Scientist: The target is an alkyl hydroperoxide reductase/thiol specific antioxidant/Mal allergen protein from Dokdonia, possibly one domain of it.
Target sequence: MKLMLLVLLIILTSCQERQKDYKETLIEGSNIKALNYDGLDYYIQNHPSETLVINFWATWCAPCIKELPAFEKLGEEYKNKDVTVLLVSLDFPDQLDALKIFVEKKNLQSEVLYLDDGDANRWIPKVDDSWSGAIPATLITGSKRKKFYERSFTYEEIEQELNTLIN
The 65-residue minibinder starts as: DIIEKIDKILLKIHVKLNKEIAYLQEEQKKKGPSEETEKEIIKLQDINEIVRAILIIITEYLLNQ

Co-folded model of the target and the binder:
Amino acid sequence: MKLMLLVLLIILTSCQERQKDYKETLIEGSNIKALNYDGLDYYIQNHPSETLVINFWATWCAPCIKELPAFEKLGEEYKNKDVTVLLVSLDFPDQLDALKIFVEKKNLQSEVLYLDDGDANRWIPKVDDSWSGAIPATLITGSKRKKFYERSFTYEEIEQELNTLIN
Amino acid sequence: DIIEKIDKILLKIHVKLNKEIAYLQEEQKKKGPSEETEKEIIKLQDINEIVRAILIIITEYLLNQ
């Protein structure tokens, strides 16, 4: 009995240590959450939507910006089908004002998150072990299925991929 | 066309520089600080700052097409 309680306590403390590395703040003057990777992972795993479409982008990434309208349309068309689009910015820390201005001026409707984690060799493989770290990149994840893409999309292309995973 | 090709090359270089910097920073955690390693990190960070400045310029150009 005492040994089983010790093992259970060790398991509980291990879970608490991972949550203690969780970082979340709000970027000043915006609704954009700044997260390290452990925080982003927690946010994704505890998100109420059945399916998440997670797009990694930045304001300095022209092909990322070119595809944003496709992801905005996807989020609008699928909002009542338990699908949520998350736009995860990899912008540089000294460009947060540019990020805030861009999100406001483009009137982005999807939730924008800022990933602030300098330990890229640690977290990039945790997103997907095939990922080089290049953007644009997209992760579609649900309760039983996930698929990762290191490419850009038209609306028709990303809609087709989403439908293969939710149907 | 040519500017889009340059943009793609710079995006790849940016990723490679970030990975090398992170690798050297992890080596310092394992082996302790090294003056040679610290100088290399700073050099790579300076180069990567130039690369990101060019990426910003190219992005503005391509979005105004």
Every structure and every gain, loss or tie discussed here is a computed estimate, not a measurement.

Scientist: The first design is A22S/R52Q. With both replacements in place, would the binder hold onto the target more firmly?

Colleague: In the parent sequence, A22 on the first helix only grazes the target's G118, A120 and N121. R52 on the second helix lies against F92 and forms a salt bridge with D94. As for the outcome: yes, more firmly, by prediction. S22 now hydrogen-bonds with both the side chain and the backbone of N121, while Q52 keeps F92 but gives up D94. A small polar side chain probably suits the polar N121, though the two replacements aren't separated. Both carry forward.

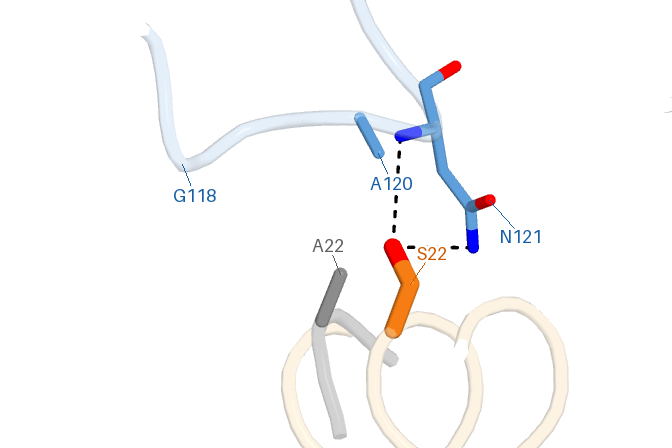
Close-up of A22S near target residues G118, A120 and N121, with the old side chain gray, the new one orange and the target blue. In every panel, a dashed line is a polar contact in that particular model; the discussion ignores those that don't recur across predictions.

Scientist: Next is K19Y/S22D, on the first helix. Would you expect it to help this binder engage the target?

Colleague: K19 has only slight contact with N121 and S132, and S22 holds N121 as just described. No, it should hinder engagement, and by a large margin. The binder's placement is no longer predicted with confidence, so new contacts can't be read. One possible reason is that D22 brings a negative charge close to the target's D119. The parent sequence stays.

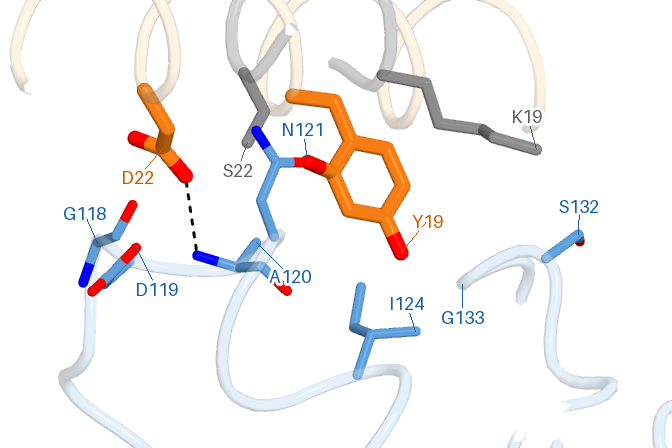
Close-up of K19Y and S22D, with target residues including D119, N121, I124 and S132.

Scientist: Then L55A/L62I, both on the second helix. Is this variant predicted to strengthen or weaken binding to the target?

Colleague: L55 rests against the target's W60, and L62 against A62. The design is predicted to weaken binding, strongly, and the model settles on no trustworthy placement. Alanine is much smaller than leucine, so it likely leaves W60 with less greasy surface to meet. L62I keeps a similar size and character, but its share of the loss is unknown. The parent sequence is unchanged.

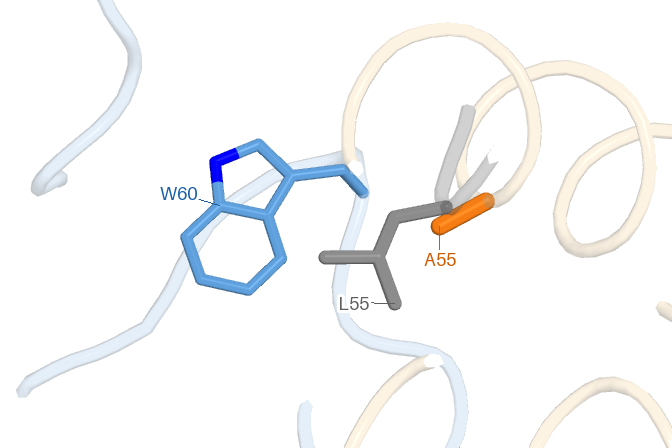
Close-up of L55A beside target residue W60.

Scientist: My supervisor wants this one checked: is the S22H/T59I version a better binder than the parent sequence?

Colleague: S22 hydrogen-bonds with N121. T59, on the binder's second helix, hydrogen-bonds with the backbone of W60 and sits against W60 and A62. No, it's predicted to be a much poorer binder, again without a dependable pose. Isoleucine has no hydroxyl, so the T59 hydrogen bond can't be kept, which may be part of the cost. S22H changes at the same time, so the blame is shared. The parent sequence stays.

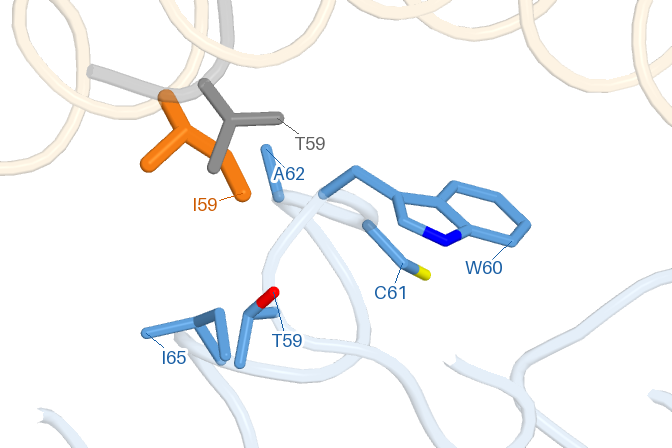
Close-up of the binder's T59I near target residues T59, W60, C61, A62 and I65.

Scientist: Should D7Y/Y23K/E26K/E60I be considered a gain-of-binding variant?

Colleague: Little is at stake in the old contacts. D7 brushes A62 and P63, Y23 brushes N121, and E26 and E60 have no steady contact. Even so, no: it's predicted to lose a great deal of binding, and the binder can't be placed reliably. Those contacts don't explain so large a drop, and four replacements at once hide the source. The parent sequence is kept.

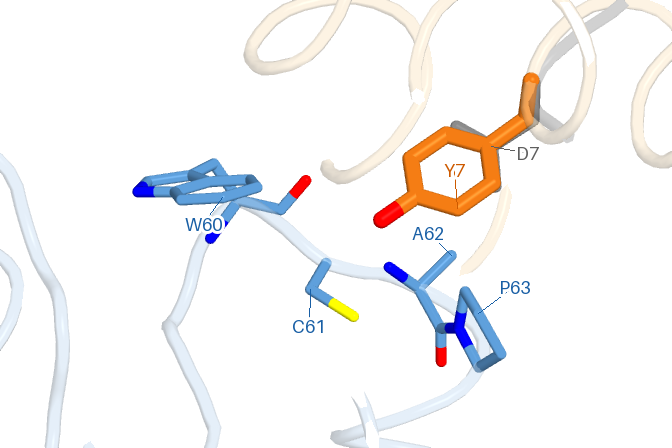
Close-up of D7Y, laid onto the earlier design's pose, near target residues W60, C61, A62 and P63.

Scientist: With E4Q/K29N/T59Y/L63M, would the binder hold the target more firmly?

Colleague: E4 forms a salt bridge with the target's K66, and K29 just reaches D119. T59 has its hydrogen bond to the W60 backbone, and L63 lies against I65. No, far less firmly, by prediction, with no pose worth reading for contacts. Glutamine is uncharged, so E4Q would give up the salt bridge with K66. That is one plausible cost among four replacements. The parent sequence stands.

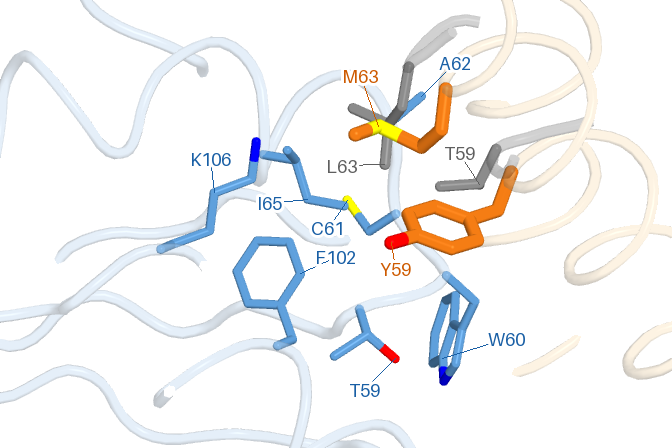
Close-up of T59Y and L63M, with target residues including W60, A62, I65, F102 and K106.

Scientist: Would you expect E26Q/L55Y to help the binder engage the target?

Colleague: E26 has no steady contact in the parent sequence, while L55 rests against W60. No, the design is expected to hinder engagement severely, and the predicted placement is again unreliable. Tyrosine is bulkier than leucine and carries a polar hydroxyl, so it may fit poorly where L55 meets W60. E26Q isn't tested separately, so that remains an inference. The parent sequence doesn't change.

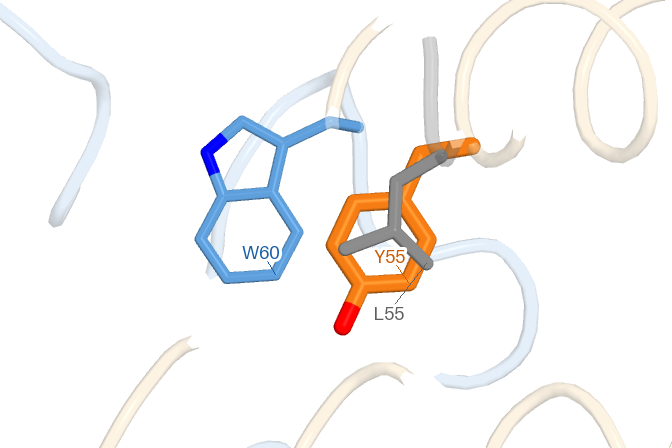
Close-up of L55Y beside target residue W60.

Scientist: Is K19N/S22A predicted to strengthen or weaken binding? It puts the starting alanine back at position 22.

Colleague: K19 makes light contact with N121 and S132, and S22 hydrogen-bonds with N121. The design is predicted to weaken binding, plainly, though not as drastically as the other losing designs so far. Its pose isn't dependable either. Alanine can't hydrogen-bond through its side chain, so the link to N121 would go. K19N may add to the loss. The parent sequence stays.

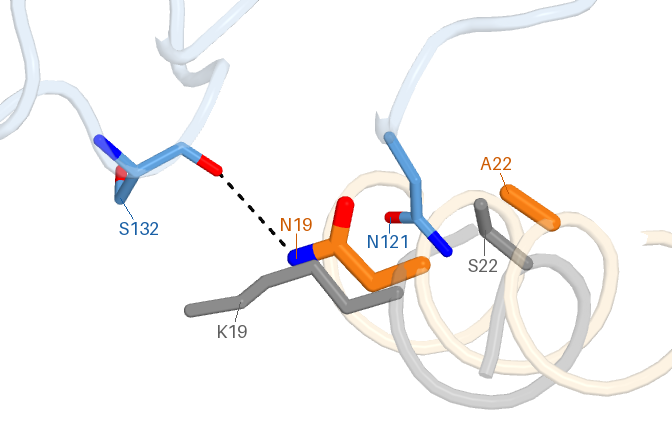
Close-up of S22A and K19N near target residues N121 and S132.

Scientist: Another check for my supervisor: is I56T/T59M a better binder than the parent sequence?

Colleague: I56 lightly touches W60 and Q95, and T59 is the residue bonded to the W60 backbone. No, it's predicted to be a far poorer binder, with no reliable placement. Methionine is longer than threonine and lacks its hydroxyl, so that hydrogen bond is likely lost. I56T also trims greasy surface, and the two effects can't be told apart. The parent sequence is retained.

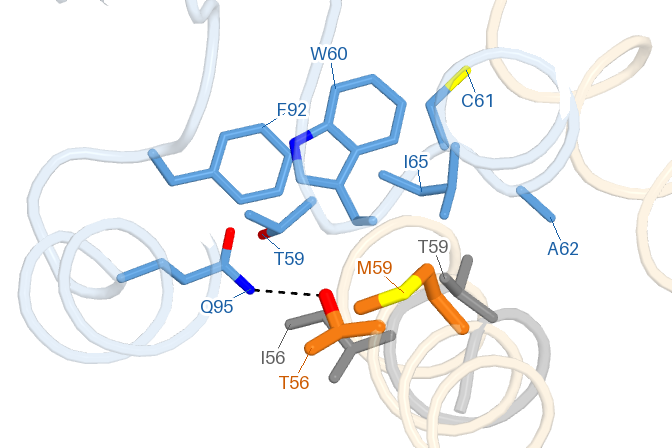
Close-up of the binder's T59M and I56T, with target residues including W60, A62, F92 and Q95.

Scientist: Should V15I/S22A/E26K/E60I be considered a gain-of-binding variant?

Colleague: V15, on the first helix, sits against the target's G133 and A134. S22 holds N121, and E26 and E60 have no steady contact. No, it's predicted to lose binding heavily, and the model isn't sure where the binder goes. S22A again removes the side chain that bonds with N121. The larger I15 might also crowd its site, but nothing here isolates either effect. The parent sequence remains.

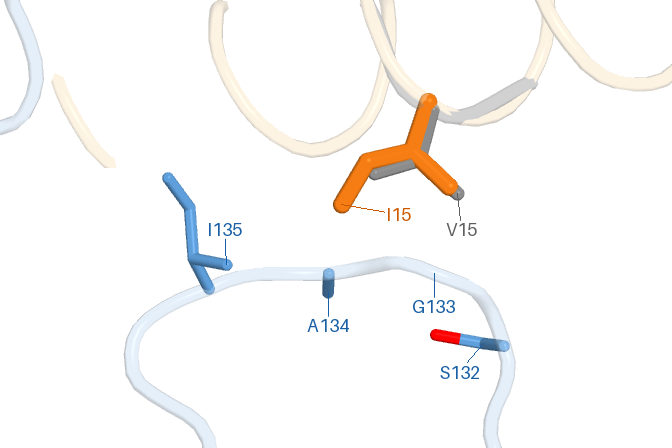
Close-up of V15I, laid onto the earlier design's pose, near target residues S132, G133, A134 and I135.

Scientist: With L11Y/I56V, would the binder hold on more firmly?

Colleague: L11 on the first helix lies against W60 and P63, and I56 on the second lightly meets W60 and Q95. No, much less firmly, by prediction, and the pose can't be trusted. Tyrosine is larger and more polar than leucine, so it may not fit L11's greasy contact. I56V is a small trim, but it can't be cleared. The parent sequence stays.

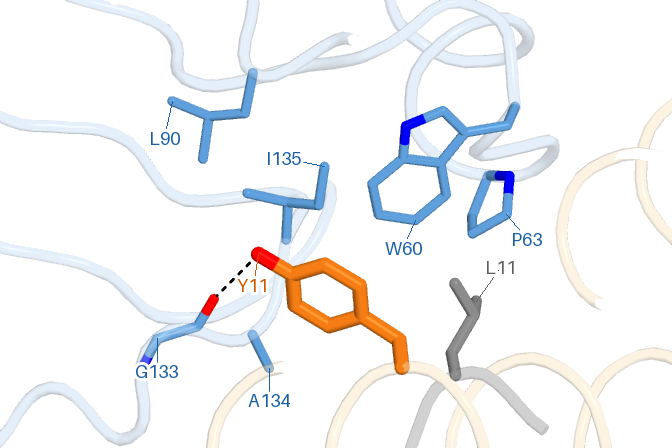
Close-up of L11Y, with target residues including W60, P63, L90 and I135.

Scientist: Would you expect N18I/K19I to help the binder engage the target?

Colleague: N18 has no steady contact, and K19 has only its weak touch on N121 and S132. Yes, it should help, and by a large margin. I18 now rests against A120 and I19 against I124. Nearby, S22 gains a hydrogen bond to D119 and contact with A120. Greasy side chains probably suit A120 and I124 better than the polar ones did. The pair isn't split, so they share the credit. Both join the parent sequence.

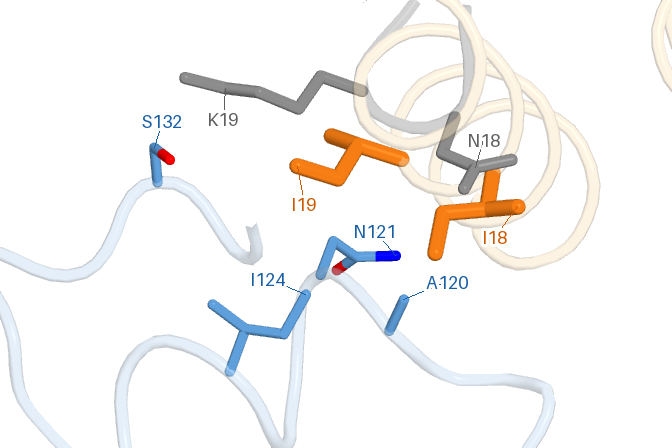
Close-up of K19I and N18I near target residues A120, N121, I124 and S132.

Scientist: On that new parent sequence, is D7N/V15A/E26S/N48D predicted to strengthen or weaken binding?

Colleague: D7 brushes A62 and P63, V15 sits against G133, E26 holds its negative charge near the target's D119, and N48 touches nothing steadily. The design is predicted to strengthen binding, again by a lot. A15 meets both G133 and A134, and K12 gains a salt bridge with E150. S26 makes no steady contact, but it removes the like charge near D119, which may ease repulsion. N7 and D48 change little in the contacts. No single replacement can claim the gain, and all four carry forward.

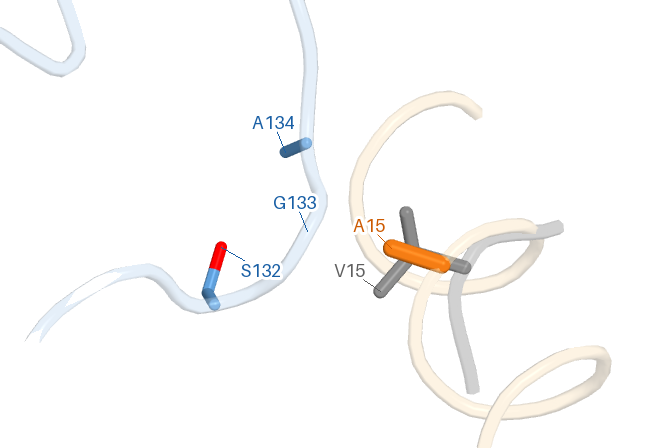
Close-up of V15A near target residues S132, G133 and A134.

Scientist: Is the Y23S/L63I version a better binder than this parent sequence? That's another one my supervisor wants checked.

Colleague: Y23 lies against N121, and L63 against I65 and K66. No, they're predicted to be on par. S23 still meets N121, and I63 keeps I65 while trading K66 for A62. Leucine and isoleucine are similarly greasy and similar in size, which fits the small shift at position 63. The parent sequence isn't replaced.

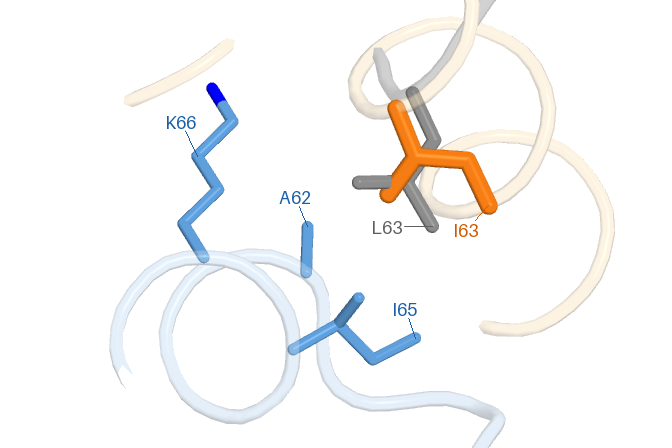
Close-up of L63I near target residues A62, I65 and K66.

Scientist: Should H14I/T59W be considered a gain-of-binding variant?

Colleague: H14, on the first helix, rests against W60 and F92. The binder's T59 hydrogen-bonds with the backbone of W60 and A62. No, it's predicted to lose binding by a large margin. This time there are contacts to compare. W59 makes a hydrogen bond to the backbone of the target's own T59 and touches T59, W60 and A62. I14, however, only skims W60 and F92. Elsewhere, I18 loses A120, I56 loses F92 and L63 loses K66. The bulk of tryptophan may disturb its neighbors, though H14I could contribute. The parent sequence stays.

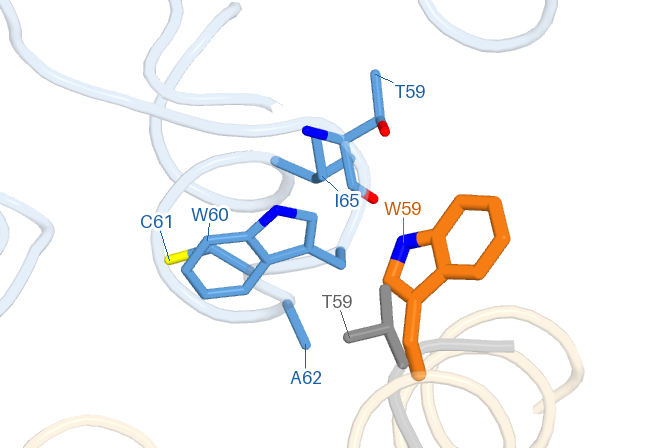
Close-up of the binder's T59W near target residues T59, W60, C61, A62 and I65.

Scientist: With H14I/L55W, would the binder hold the target more firmly?

Colleague: H14 meets W60 and F92, and L55 meets W60. No, far less firmly, by prediction, and no placement is reliable. Tryptophan is much bulkier than leucine and may not fit there. H14I also removes an aromatic ring that faces two aromatic target residues, so the cause stays open.

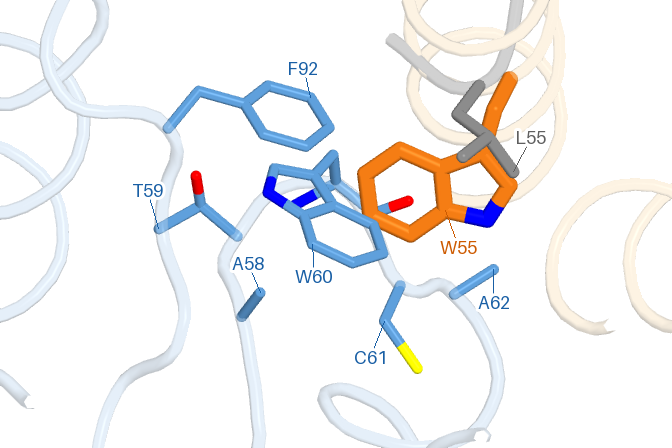
Close-up of L55W, laid onto the earlier design's pose, with target residues including W60, A62 and F92.

Scientist: So which design ends up as the overall best?

Colleague: The parent sequence that came out of D7N/V15A/E26S/N48D. It also carries A22S/R52Q and N18I/K19I, and it's predicted to bind far better than the start, with a confident pose.
Final sequence: DIIEKINKILLKIHAKLIIEISYLQSEQKKKGPSEETEKEIIKLQDIDEIVQAILIIITEYLLNQ

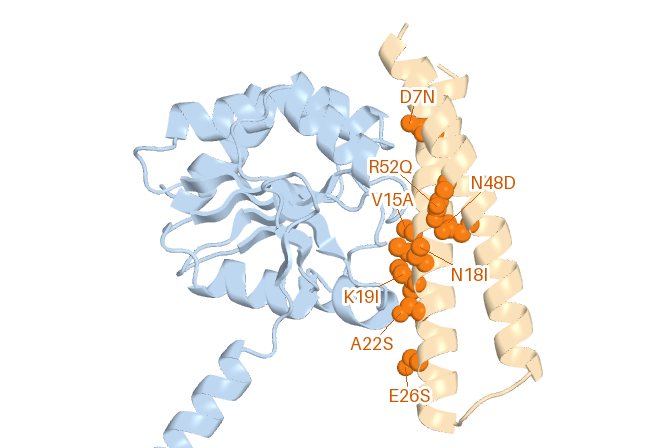
The whole final complex, with the target pale blue, the binder pale orange and the side chains that differ from the start shown as orange spheres.

Scientist: What does this target want from a binder?

Colleague: On the first helix, the predictions favor greasy side chains where the target is greasy: L11 against W60, C61 and P63, I18 against A120, and I19 against I124. They favor H14 beside W60 and F92, since both designs with H14I do much worse, though never on their own. Position 15 seems to prefer something small against G133 and A134. Position 22 favors serine, which reaches D119, A120 and N121. Aspartate, histidine and alanine there all appear in losing designs, always with partners.

Charges should match the target's: E4 pairs with K66, and K12 with E150. A negative charge at position 26, near D119, looks best avoided. Lysine and glutamine there fall in losing designs too, so only serine has support.

On the second helix, keep L55 on W60. Alanine, tyrosine and tryptophan all come with large predicted losses. Keep T59, small and able to hydrogen-bond with the backbone of W60 and A62. Isoleucine, tyrosine, methionine and tryptophan all fare far worse, each alongside another replacement. I56 against F92 and Q95, and L62 against A62, are also best left alone, on thinner evidence. Position 63 needs a greasy side chain, and leucine and isoleucine look interchangeable. Above all, avoid bulk at 55 and 59, and avoid giving up the polar contact at 22.